The surface this nanobody covers, on a polysaccharide deacetylase family protein from Exiguobacterium, is made mostly of loops, with some help from neighbouring helices. It offers tyrosine and tryptophan rings, a proline and a methionine, interspersed with charged side chains.

Here is the target: MFTPEQQSITTGKSITEVPVVNMEKARVEKWNGVTKKVAYLTFEDGPSALTPDLLRTLDQLQTRATFFYLGSQVEAFPQEVKATAKAGHYIGLHGETHDYDTLYEKGKYVSEMQSVQKKIHELTKLTPHLTRPPYGSDPGITKKMASAIHSADFRVWDWSIDSMDWYYKDSAKEVANTVIRRAERPFEIILLHEQPQAIKALPAIVAGLQKKGYQFAIYDEDFHIPYNFTQHSNL

And here is the nanobody we start from: QVQLQESGGGLVQPGGSLRLSCAASGTGDYFARSGWYRQAPGKERELVASIMYYGIIRYAESVEGRFTISRDNVKNTLYLQMNSLKPEDTAMYYCRDFSGGSWGQGTQVTVSS

Folding the sequences together gives this model.
Amino acid sequence: MFTPEQQSITTGKSITEVPVVNMEKARVEKWNGVTKKVAYLTFEDGPSALTPDLLRTLDQLQTRATFFYLGSQVEAFPQEVKATAKAGHYIGLHGETHDYDTLYEKGKYVSEMQSVQKKIHELTKLTPHLTRPPYGSDPGITKKMASAIHSADFRVWDWSIDSMDWYYKDSAKEVANTVIRRAERPFEIILLHEQPQAIKALPAIVAGLQKKGYQFAIYDEDFHIPYNFTQHSNL
Amino acid sequence: QVQLQESGGGLVQPGGSLRLSCAASGTGDYFARSGWYRQAPGKERELVASIMYYGIIRYAESVEGRFTISRDNVKNTLYLQMNSLKPEDTAMYYCRDFSGGSWGQGTQVTVSS
């Protein structure tokens, strides 16, 4: 899709027929001492064969998202990585192996994130620093590991809402209801995966959260909001 | 916010069995990522067993083949079945929800020789 600077938002037009949709880069902000309500749609484990359908759905909803890519999937789906970046989504890092022992017992978290960062850079020229820990940061990220992650200039985002799309494999309705029911805080970070039920749930999720007063944003490296299960201060 | 309460601890002889339970209350899916820790007197709290997404289960080497973690999503309860108990298993046992970072208050297990 489009850089925010290339056009104003145009309603009613197909992305395939209109150049760049100018999507406002949103972040958690304060005004009059009150934080605006912001939701982050996040997708793990991609890219995949479903990435084109997911990007098309997000474009139809005029919503951008934050992705956490695995290095092996980046190698398998390089065009999808480029398309995700071109559409103006944020691409973060999800490691290489998705293997608990390798990442946390053998301590390969930083090296795996550096490896996938390089692969993404080669394809997009972006150098993202946000990581999503496979299986979540707790219990795997120890205090020592957190120091190493910080020293390597990485950040860590877990999630505030688990959509449970991994559990509700046949029910987009249950996925959407889970997200909408749990949304209550001034900001929400929503865990989703590139799965048919998650993609099908997106229209209901977006509509339901908008009715609750949320606007959607992507991760902004200039305004990192710490959110991790370990509560280590540097992530 | 989740609240966790352990139960099922007690005094047993070596070779005996206990089943620990951890009841969760509050909103959300509190046992998608959860585990059992233990803390013996004078030692650090250590992870004993964990259950993650997709039912992935891991155990500390010291309890291999003797302990079984499980969960009941209907009852919103996490279990630890402890068999062939040894004196070195004596500890305060805690459950933890890894997503919220919540701990229970603990339940004491004592294996007397």
């Amino acid at each position: 899709m489009f850089t925010p600077e290339q056009q104003s938002i145009t309603t009613g037009k197909s992305i395939t027929e209109v150049p760049v949709v100018n999507m406002e880069k949103a972040r958690v902000e304060k005004w009059n001492g009150v934080t605006k309500k912001v939701a982050y749609l996040t997708f793990e484990d991609g890219p995949s064969a479903l990435t084109p359908d997911l990007l098309r759905t997000l474009d139809q909803l005029q919503t951008r998202a934050t992705f956490f890519y695995l290095g092996s999937q980046v190698e398998a789906f390089p065009q999808e990585v480029k398309a995700t970046a071109k559409a103006g989504h944020y691409i973060g890092l999800h490691g290489e192996t998705h293997d608990y022992d390798t990442l946390y017992e053998k301590g390969k978290y930083v090296s795996e994130m550096q490896s996938v960062q390089k692969k993404i850079h080669e394809l997009t020229k972006l150098t993202p620093h946000l990581t999503r820990p496979p299986y979540g940061s707790d219990p795997g990220i120890t205090k020592k590991m957190a120091s190493a992650i910080h020293s390597a200039d990485f950040r860590v985002w877990d999630w505030s809402i688990d959509s449970m799309d991994w559990y509700y494999k046949d029910s987009a309705k249950e996925v959407a209801n889970t997200v909408i029911r749990r949304a209550e805080r001034p900001f929400e970070i929503i865990l989703l995966h590139e799965q048919p039920q998650a993609i099908k749930a997106l229209p209901a999720i977006v509509a339901g959260l908008q009715k609750k007063g949320y606007q959607f944003a992507i991760y902004d490296e200039d305004f990192h909001i710490p959110y991790n299960f370990t509560q280590h201060s540097n992530l | 916010q989740v609240q966790l309460q352990e139960s099922g601890g007690g005094l047993v002889q070596p070779g005996g069995s206990l089943r620990l339970s951890c009841a969760a209350s509050g909103t959300g899916d509190y046992f998608a990522r959860s585990g059992w820790y233990r803390q013996a007197p004078g030692k650090e709290r250590e992870l004993v067993a964990s259950i993650m997404y997709y039912g992935i289960i891991r155990y500390a080497e010291s309890v291999e083949g003797r302990f079984t973690i499980s969960r009941d999503n209907v009852k919103n309860t996490l279990y630890l079945q402890m068999n062939s108990l040894k004196p070195e298993d004596t500890a305060m046992y805690y459950c933890r929800d890894f997503s919220g970072g919540s701990w229970g208050q603990g339940t004491q297990v004592t294996v007397s020789s």

Residues are numbered sequentially along each chain, with no antibody numbering scheme. Every structure and outcome we discuss is computed rather than measured, and real binding may differ. Each variant is built on the best design so far, the current lead, and compared with it.

## Variant 1: Ser99→Asp

Against the target, the Ser99→Asp form is predicted to perform worse than the starting design. Ser99, in the binder's CDR3 loop, rests against target Phe229. With aspartate there, the model cannot place the binder reliably, so we have no new contacts to explain the loss. We keep serine.

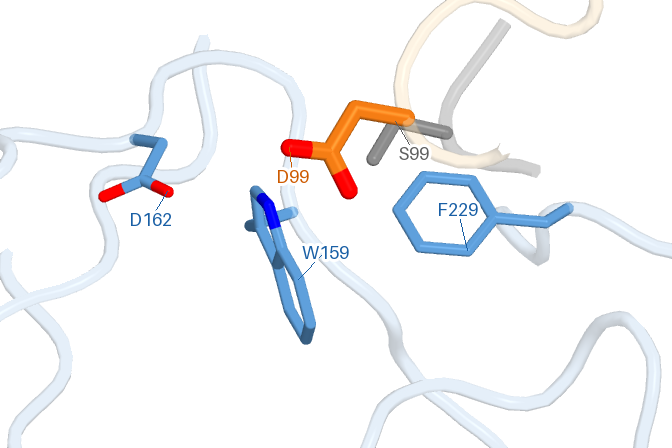
Ser99→Asp, with the old side chain in gray, the new one in orange, and target Trp159, Asp162 and Phe229 in blue. In every panel, a dashed line is a polar contact in that particular model; a bond that most other predictions lack is treated as absent in the text.

## Variant 2: Arg58→Glu

Per the model, Arg58→Glu probably lowers affinity for the target. This CDR2 arginine lies against target Tyr100 and forms a salt bridge with target Asp101. The variant has no trustworthy docked structure, but reversing the charge would plausibly turn attraction into repulsion. Arginine stays.

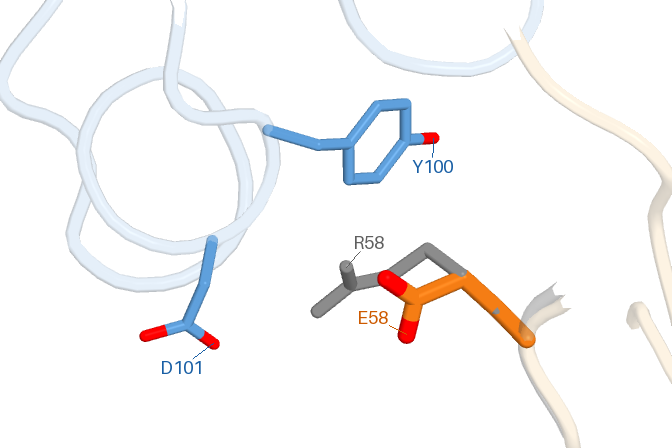
Arg58→Glu, overlaid on the earlier design's pose, beside target Tyr100 and Asp101.

## Variant 3: Ile56→Leu

In the presence of Ile56→Leu, predicted binding appears enhanced. Isoleucine at this CDR2 position touches target Tyr135, while leucine touches both Tyr135 and Tyr100. Moving the branch one carbon outward may let it fit against both rings. The gain comes even though binder Tyr54 loses its packing against target Trp166 and binder Arg58 loses its bridge to target Asp101. This becomes the current lead.

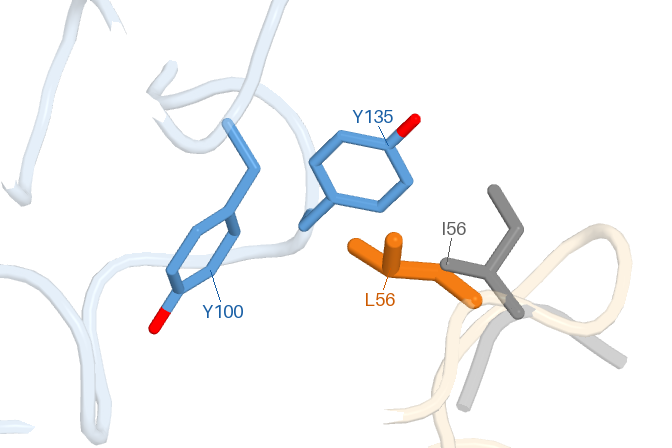
Ile56→Leu with target Tyr100 and Tyr135.

## Variant 4: Gly101→Gln

The Gly101→Gln form is expected to perform on a par with the current lead. Glycine here in CDR3 makes no lasting contact, whereas glutamine lies against target Phe229 and Gln231, hydrogen bonding to Gln231 and to the Phe229 backbone. Elsewhere, binder Arg58 regains its salt bridge, and binder Asn73 leaves target Tyr167. Notice that added contacts need not add up to a better design. We keep glycine.

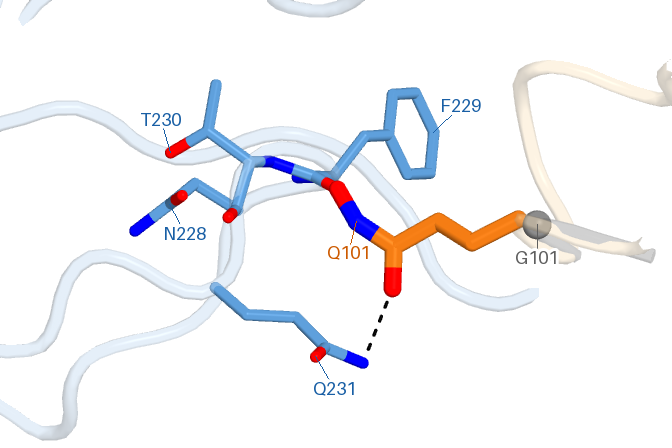
Gly101→Gln with target Asn228, Phe229, Thr230 and Gln231.

## Variant 5: Ala32→Tyr

According to the model, Ala32→Tyr probably does not alter affinity. The CDR1 alanine touches target Trp166, and tyrosine reaches target Met164 as well. The binder's Arg58 bridge returns, but its Arg33 stops packing against target Tyr135 and its Asn73 leaves target Tyr167. Gains and losses may simply cancel, and alanine stays.

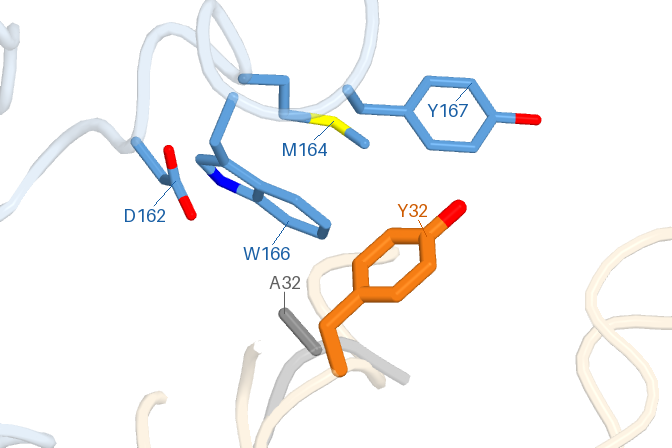
Ala32→Tyr among target Asp162, Met164, Trp166 and Tyr167.

## Variant 6: Tyr54→Asp

With Tyr54→Asp, modelled binding appears stronger. In the current lead, this CDR2 tyrosine only grazes target Asp45, Tyr135, Trp166 and His193. Aspartate settles against Tyr135 and hydrogen bonds to it, suggesting that a short acceptor suits this spot better than a loosely held ring.

Other binder residues adjust: Tyr30 meets target Tyr167, Met52 meets target Tyr135, and Arg58 bridges to target Asp101 again. Binder Tyr53 gives up its packing against target Trp159 and its hydrogen bond to target Asp162. We carry Asp54 forward alongside Leu56.

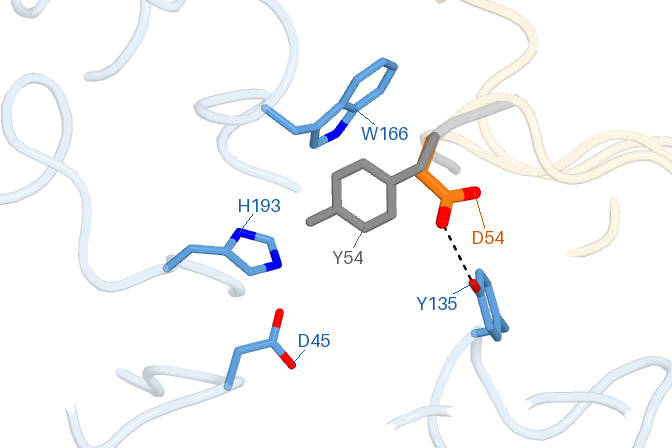
Tyr54→Asp with target Asp45, Tyr135, Trp166 and His193.

## Variant 7: Ser99→Asp

On this new background, the Ser99→Asp form is predicted to perform about as well as the current lead. The CDR3 residue trades target Phe229 for Trp159 and brings its negative charge near target Asp162, which may offset any benefit. The same mutation was harmful earlier, so context matters. Serine stays.

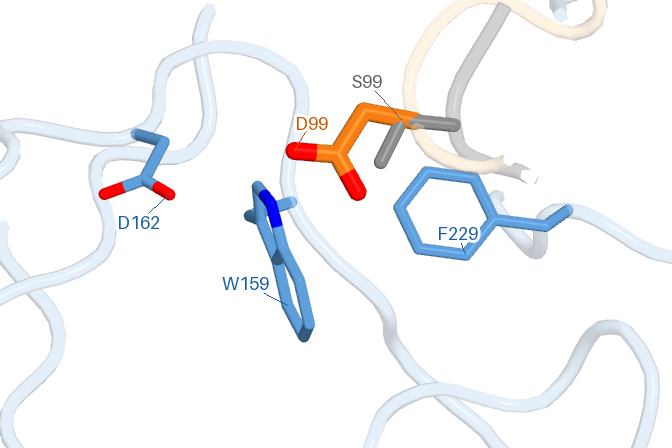
Ser99→Asp near target Trp159, Asp162 and Phe229.

## Variant 8: Tyr30→Asp + Arg33→Tyr

Per the model, Tyr30→Asp + Arg33→Tyr probably lowers affinity a great deal. Both positions are in CDR1. Tyr30 lies against target Met164 and Tyr167. Arg33 hydrogen bonds to the target backbone at Tyr135 and Asp138, and presses against target Tyr135, Gly136, Trp159 and Phe229.

No reliable placement emerges for the variant. Tyrosine is unlikely to reproduce arginine's hydrogen bonding, and aspartate offers little nonpolar surface, but we cannot divide the blame. Neither mutation is kept.

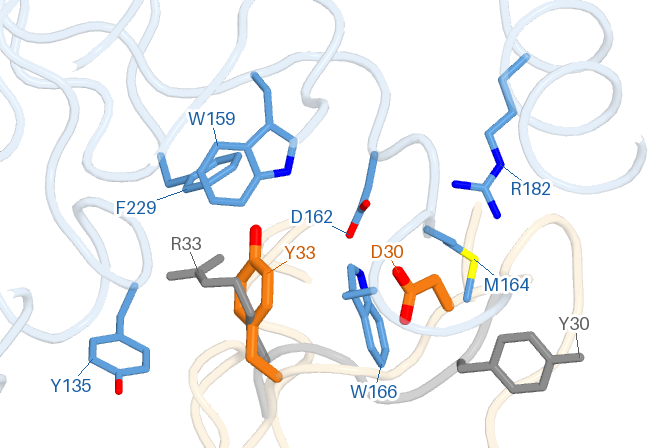
Tyr30→Asp + Arg33→Tyr, overlaid on the earlier design's pose, with target residues including Tyr135, Trp159, Met164 and Phe229.

## Variant 9: Asp54→Met

In the presence of Asp54→Met, computed binding appears diminished. Methionine still touches target Tyr135, but the hydrogen bond is gone, and the binder's framework residue Leu47 loses contact with target Pro139. This supports the idea that position 54 contributes through its polar interaction. We keep aspartate.

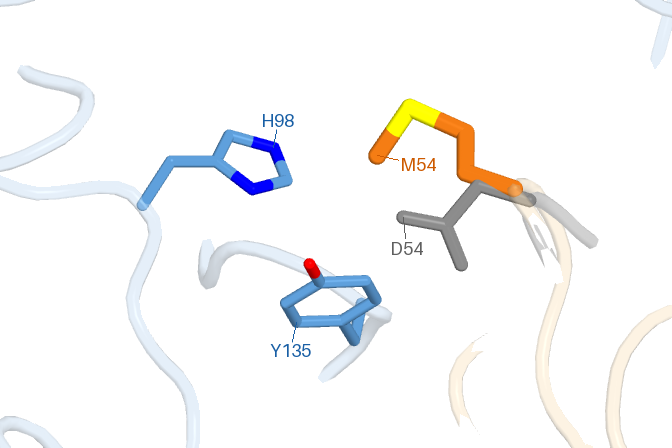
Asp54→Met beside target His98 and Tyr135.

## Variant 10: Gly28→Ile + Gly101→Gln

Against the target, the Gly28→Ile + Gly101→Gln form is predicted to outperform the current lead. Position 28, in CDR1, makes no persistent target contact before or after. Binder Gln101 now rests against target Gln231, and binder Asp29 gains contact with target Met164.

Isoleucine might restrict a flexible loop and help position its neighbour. However, it is never tested alone, and glutamine alone was neutral on an earlier lead, so the contacts do not settle the cause. Both mutations go forward.

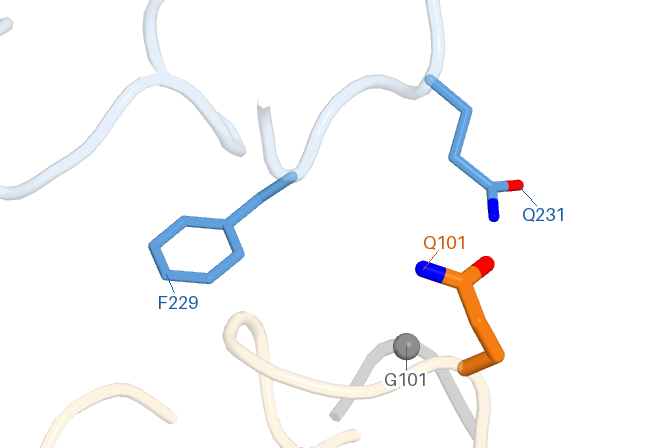
The Gly101→Gln mutation with target Phe229 and Gln231.

## Variant 11: Thr27→Ser + Arg58→Ile

The model suggests that Thr27→Ser + Arg58→Ile lowers affinity sharply. By now, binder Arg58 forms salt bridges with target Asp101 and Glu105, while isoleucine keeps only the contact with target Tyr100. In CDR1, Thr27 has a backbone hydrogen bond with target Arg182, and serine switches to Arg181.

The whole binder shifts. Its Asp29 leaves target Met164 and Arg182, hydrogen bonds to target Tyr168, and approaches the like charge of target Glu174. Losing the arginine's bridges is a plausible cause, though the mutations are not separated here. We keep neither.

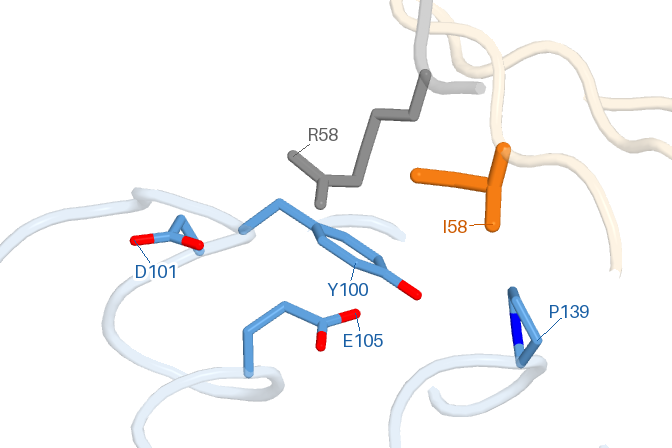
The Arg58→Ile mutation with target Tyr100, Asp101, Glu105 and Pro139.

## Variant 12: Asp29→Glu + Tyr53→Ile

With Asp29→Glu + Tyr53→Ile, predicted binding appears greatly diminished. Asp29, in CDR1, touches target Met164 and pairs with target Arg181 and Arg182. Glutamate has the same charge, yet loses those bridges and merely brushes Met164. In CDR2, isoleucine retains Tyr53's contact with target Trp166 but not with Tyr135. Binder Thr27 also loses its backbone hydrogen bond. The longer acid, the missing ring or both could be responsible, and the lead is unchanged.

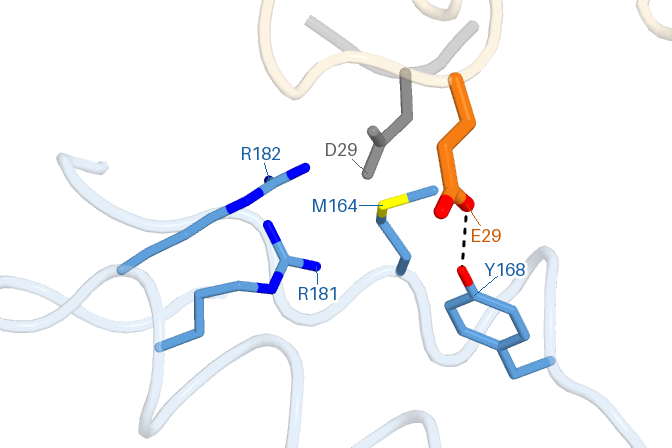
The Asp29→Glu mutation with target Met164, Tyr168, Arg181 and Arg182.

## Variant 13: Thr27→Asn + Arg96→Leu

The Thr27→Asn + Arg96→Leu form is expected to perform worse than the current lead. Asparagine loses the backbone hydrogen bond with target Arg182 and only skims Arg181. In CDR3, leucine gives up Arg96's salt bridge with target Asp138 and finds no stable replacement. Either loss could explain the decline, and both original residues stay.

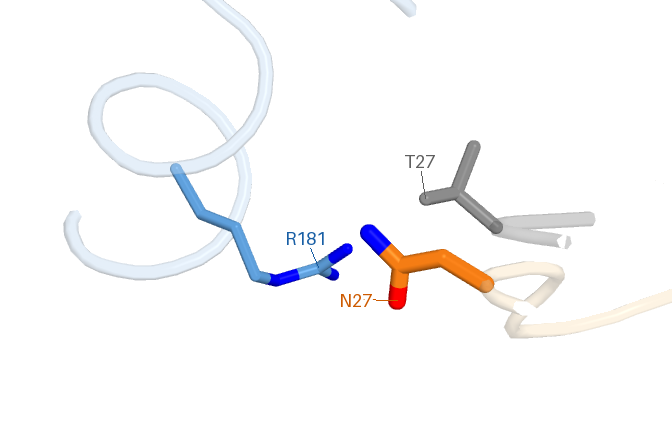
The Thr27→Asn mutation beside target Arg181.

## Variant 14: Arg58→Trp

Per the model, Arg58→Trp probably lowers affinity severely. Tryptophan abandons target Tyr100, Asp101 and Glu105 for Pro139. The binder shifts, and over in CDR1, Thr27 and Asp29 lose their hold on target Arg182. Because this mutation comes alone, it is good evidence that arginine, facing the acidic patch, helps orient the whole nanobody. We keep it.

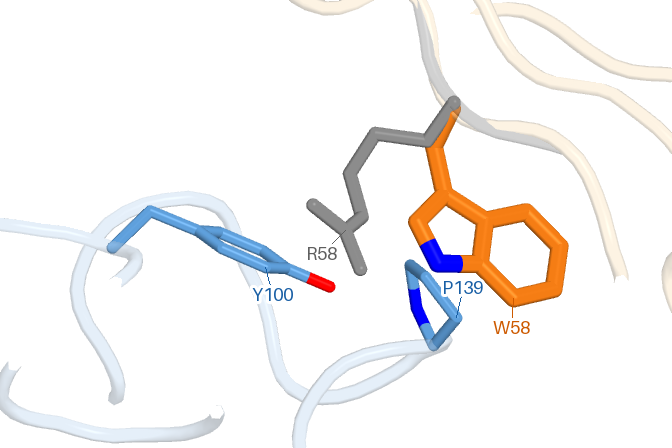
Arg58→Trp, with the old binder overlaid on the new pose, near target Tyr100 and Pro139.

## What the target wants

The best design overall is variant 10, carrying Gly28→Ile + Tyr54→Asp + Ile56→Leu + Gly101→Gln. It is predicted to bind far better than our starting point, and the model is confident about its interface.

Here is its sequence: QVQLQESGGGLVQPGGSLRLSCAASGTIDYFARSGWYRQAPGKERELVASIMYDGLIRYAESVEGRFTISRDNVKNTLYLQMNSLKPEDTAMYYCRDFSGQSWGQGTQVTVSS

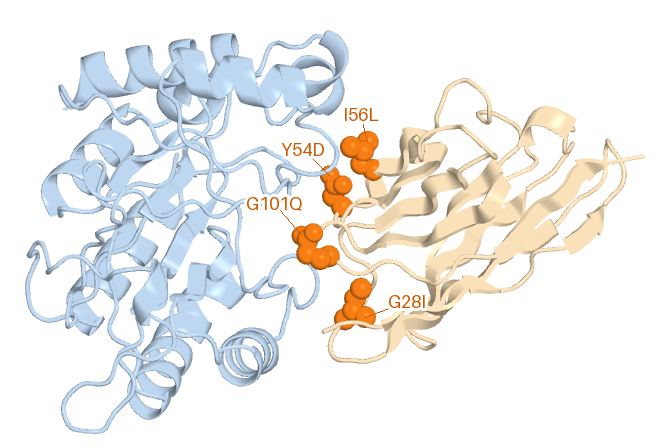
The final complex, with the target in pale blue, the binder in pale orange, and the side chains that differ from the start as orange spheres.

The predictions favor, first, matching the target's charges. That means arginine at binder position 58 facing target Asp101 and Glu105, where glutamate and tryptophan each fare worse. With evidence only from paired mutations, they also favor keeping binder Arg96 opposite target Asp138, binder Thr27 and Asp29 by the target's Arg181 and Arg182 patch, and binder Arg33 bonded to the target backbone.

Second, they favor a close fit around target Tyr135, with a short hydrogen bond acceptor, aspartate, at binder position 54 and a leucine at 56 that also reaches target Tyr100. The binder's Tyr30 and Tyr53 supply aromatic packing that seems worth keeping, while its Ile28 and Gln101 are supported only as a pair.

Finally, the predictions argue against trading salt-bridging arginines for hydrophobic side chains, and they show no reward for extra bulk at binder position 32 or an acid at 99. On this surface, they favor side chains whose charge and shape suit their partners over those that simply touch more of the target.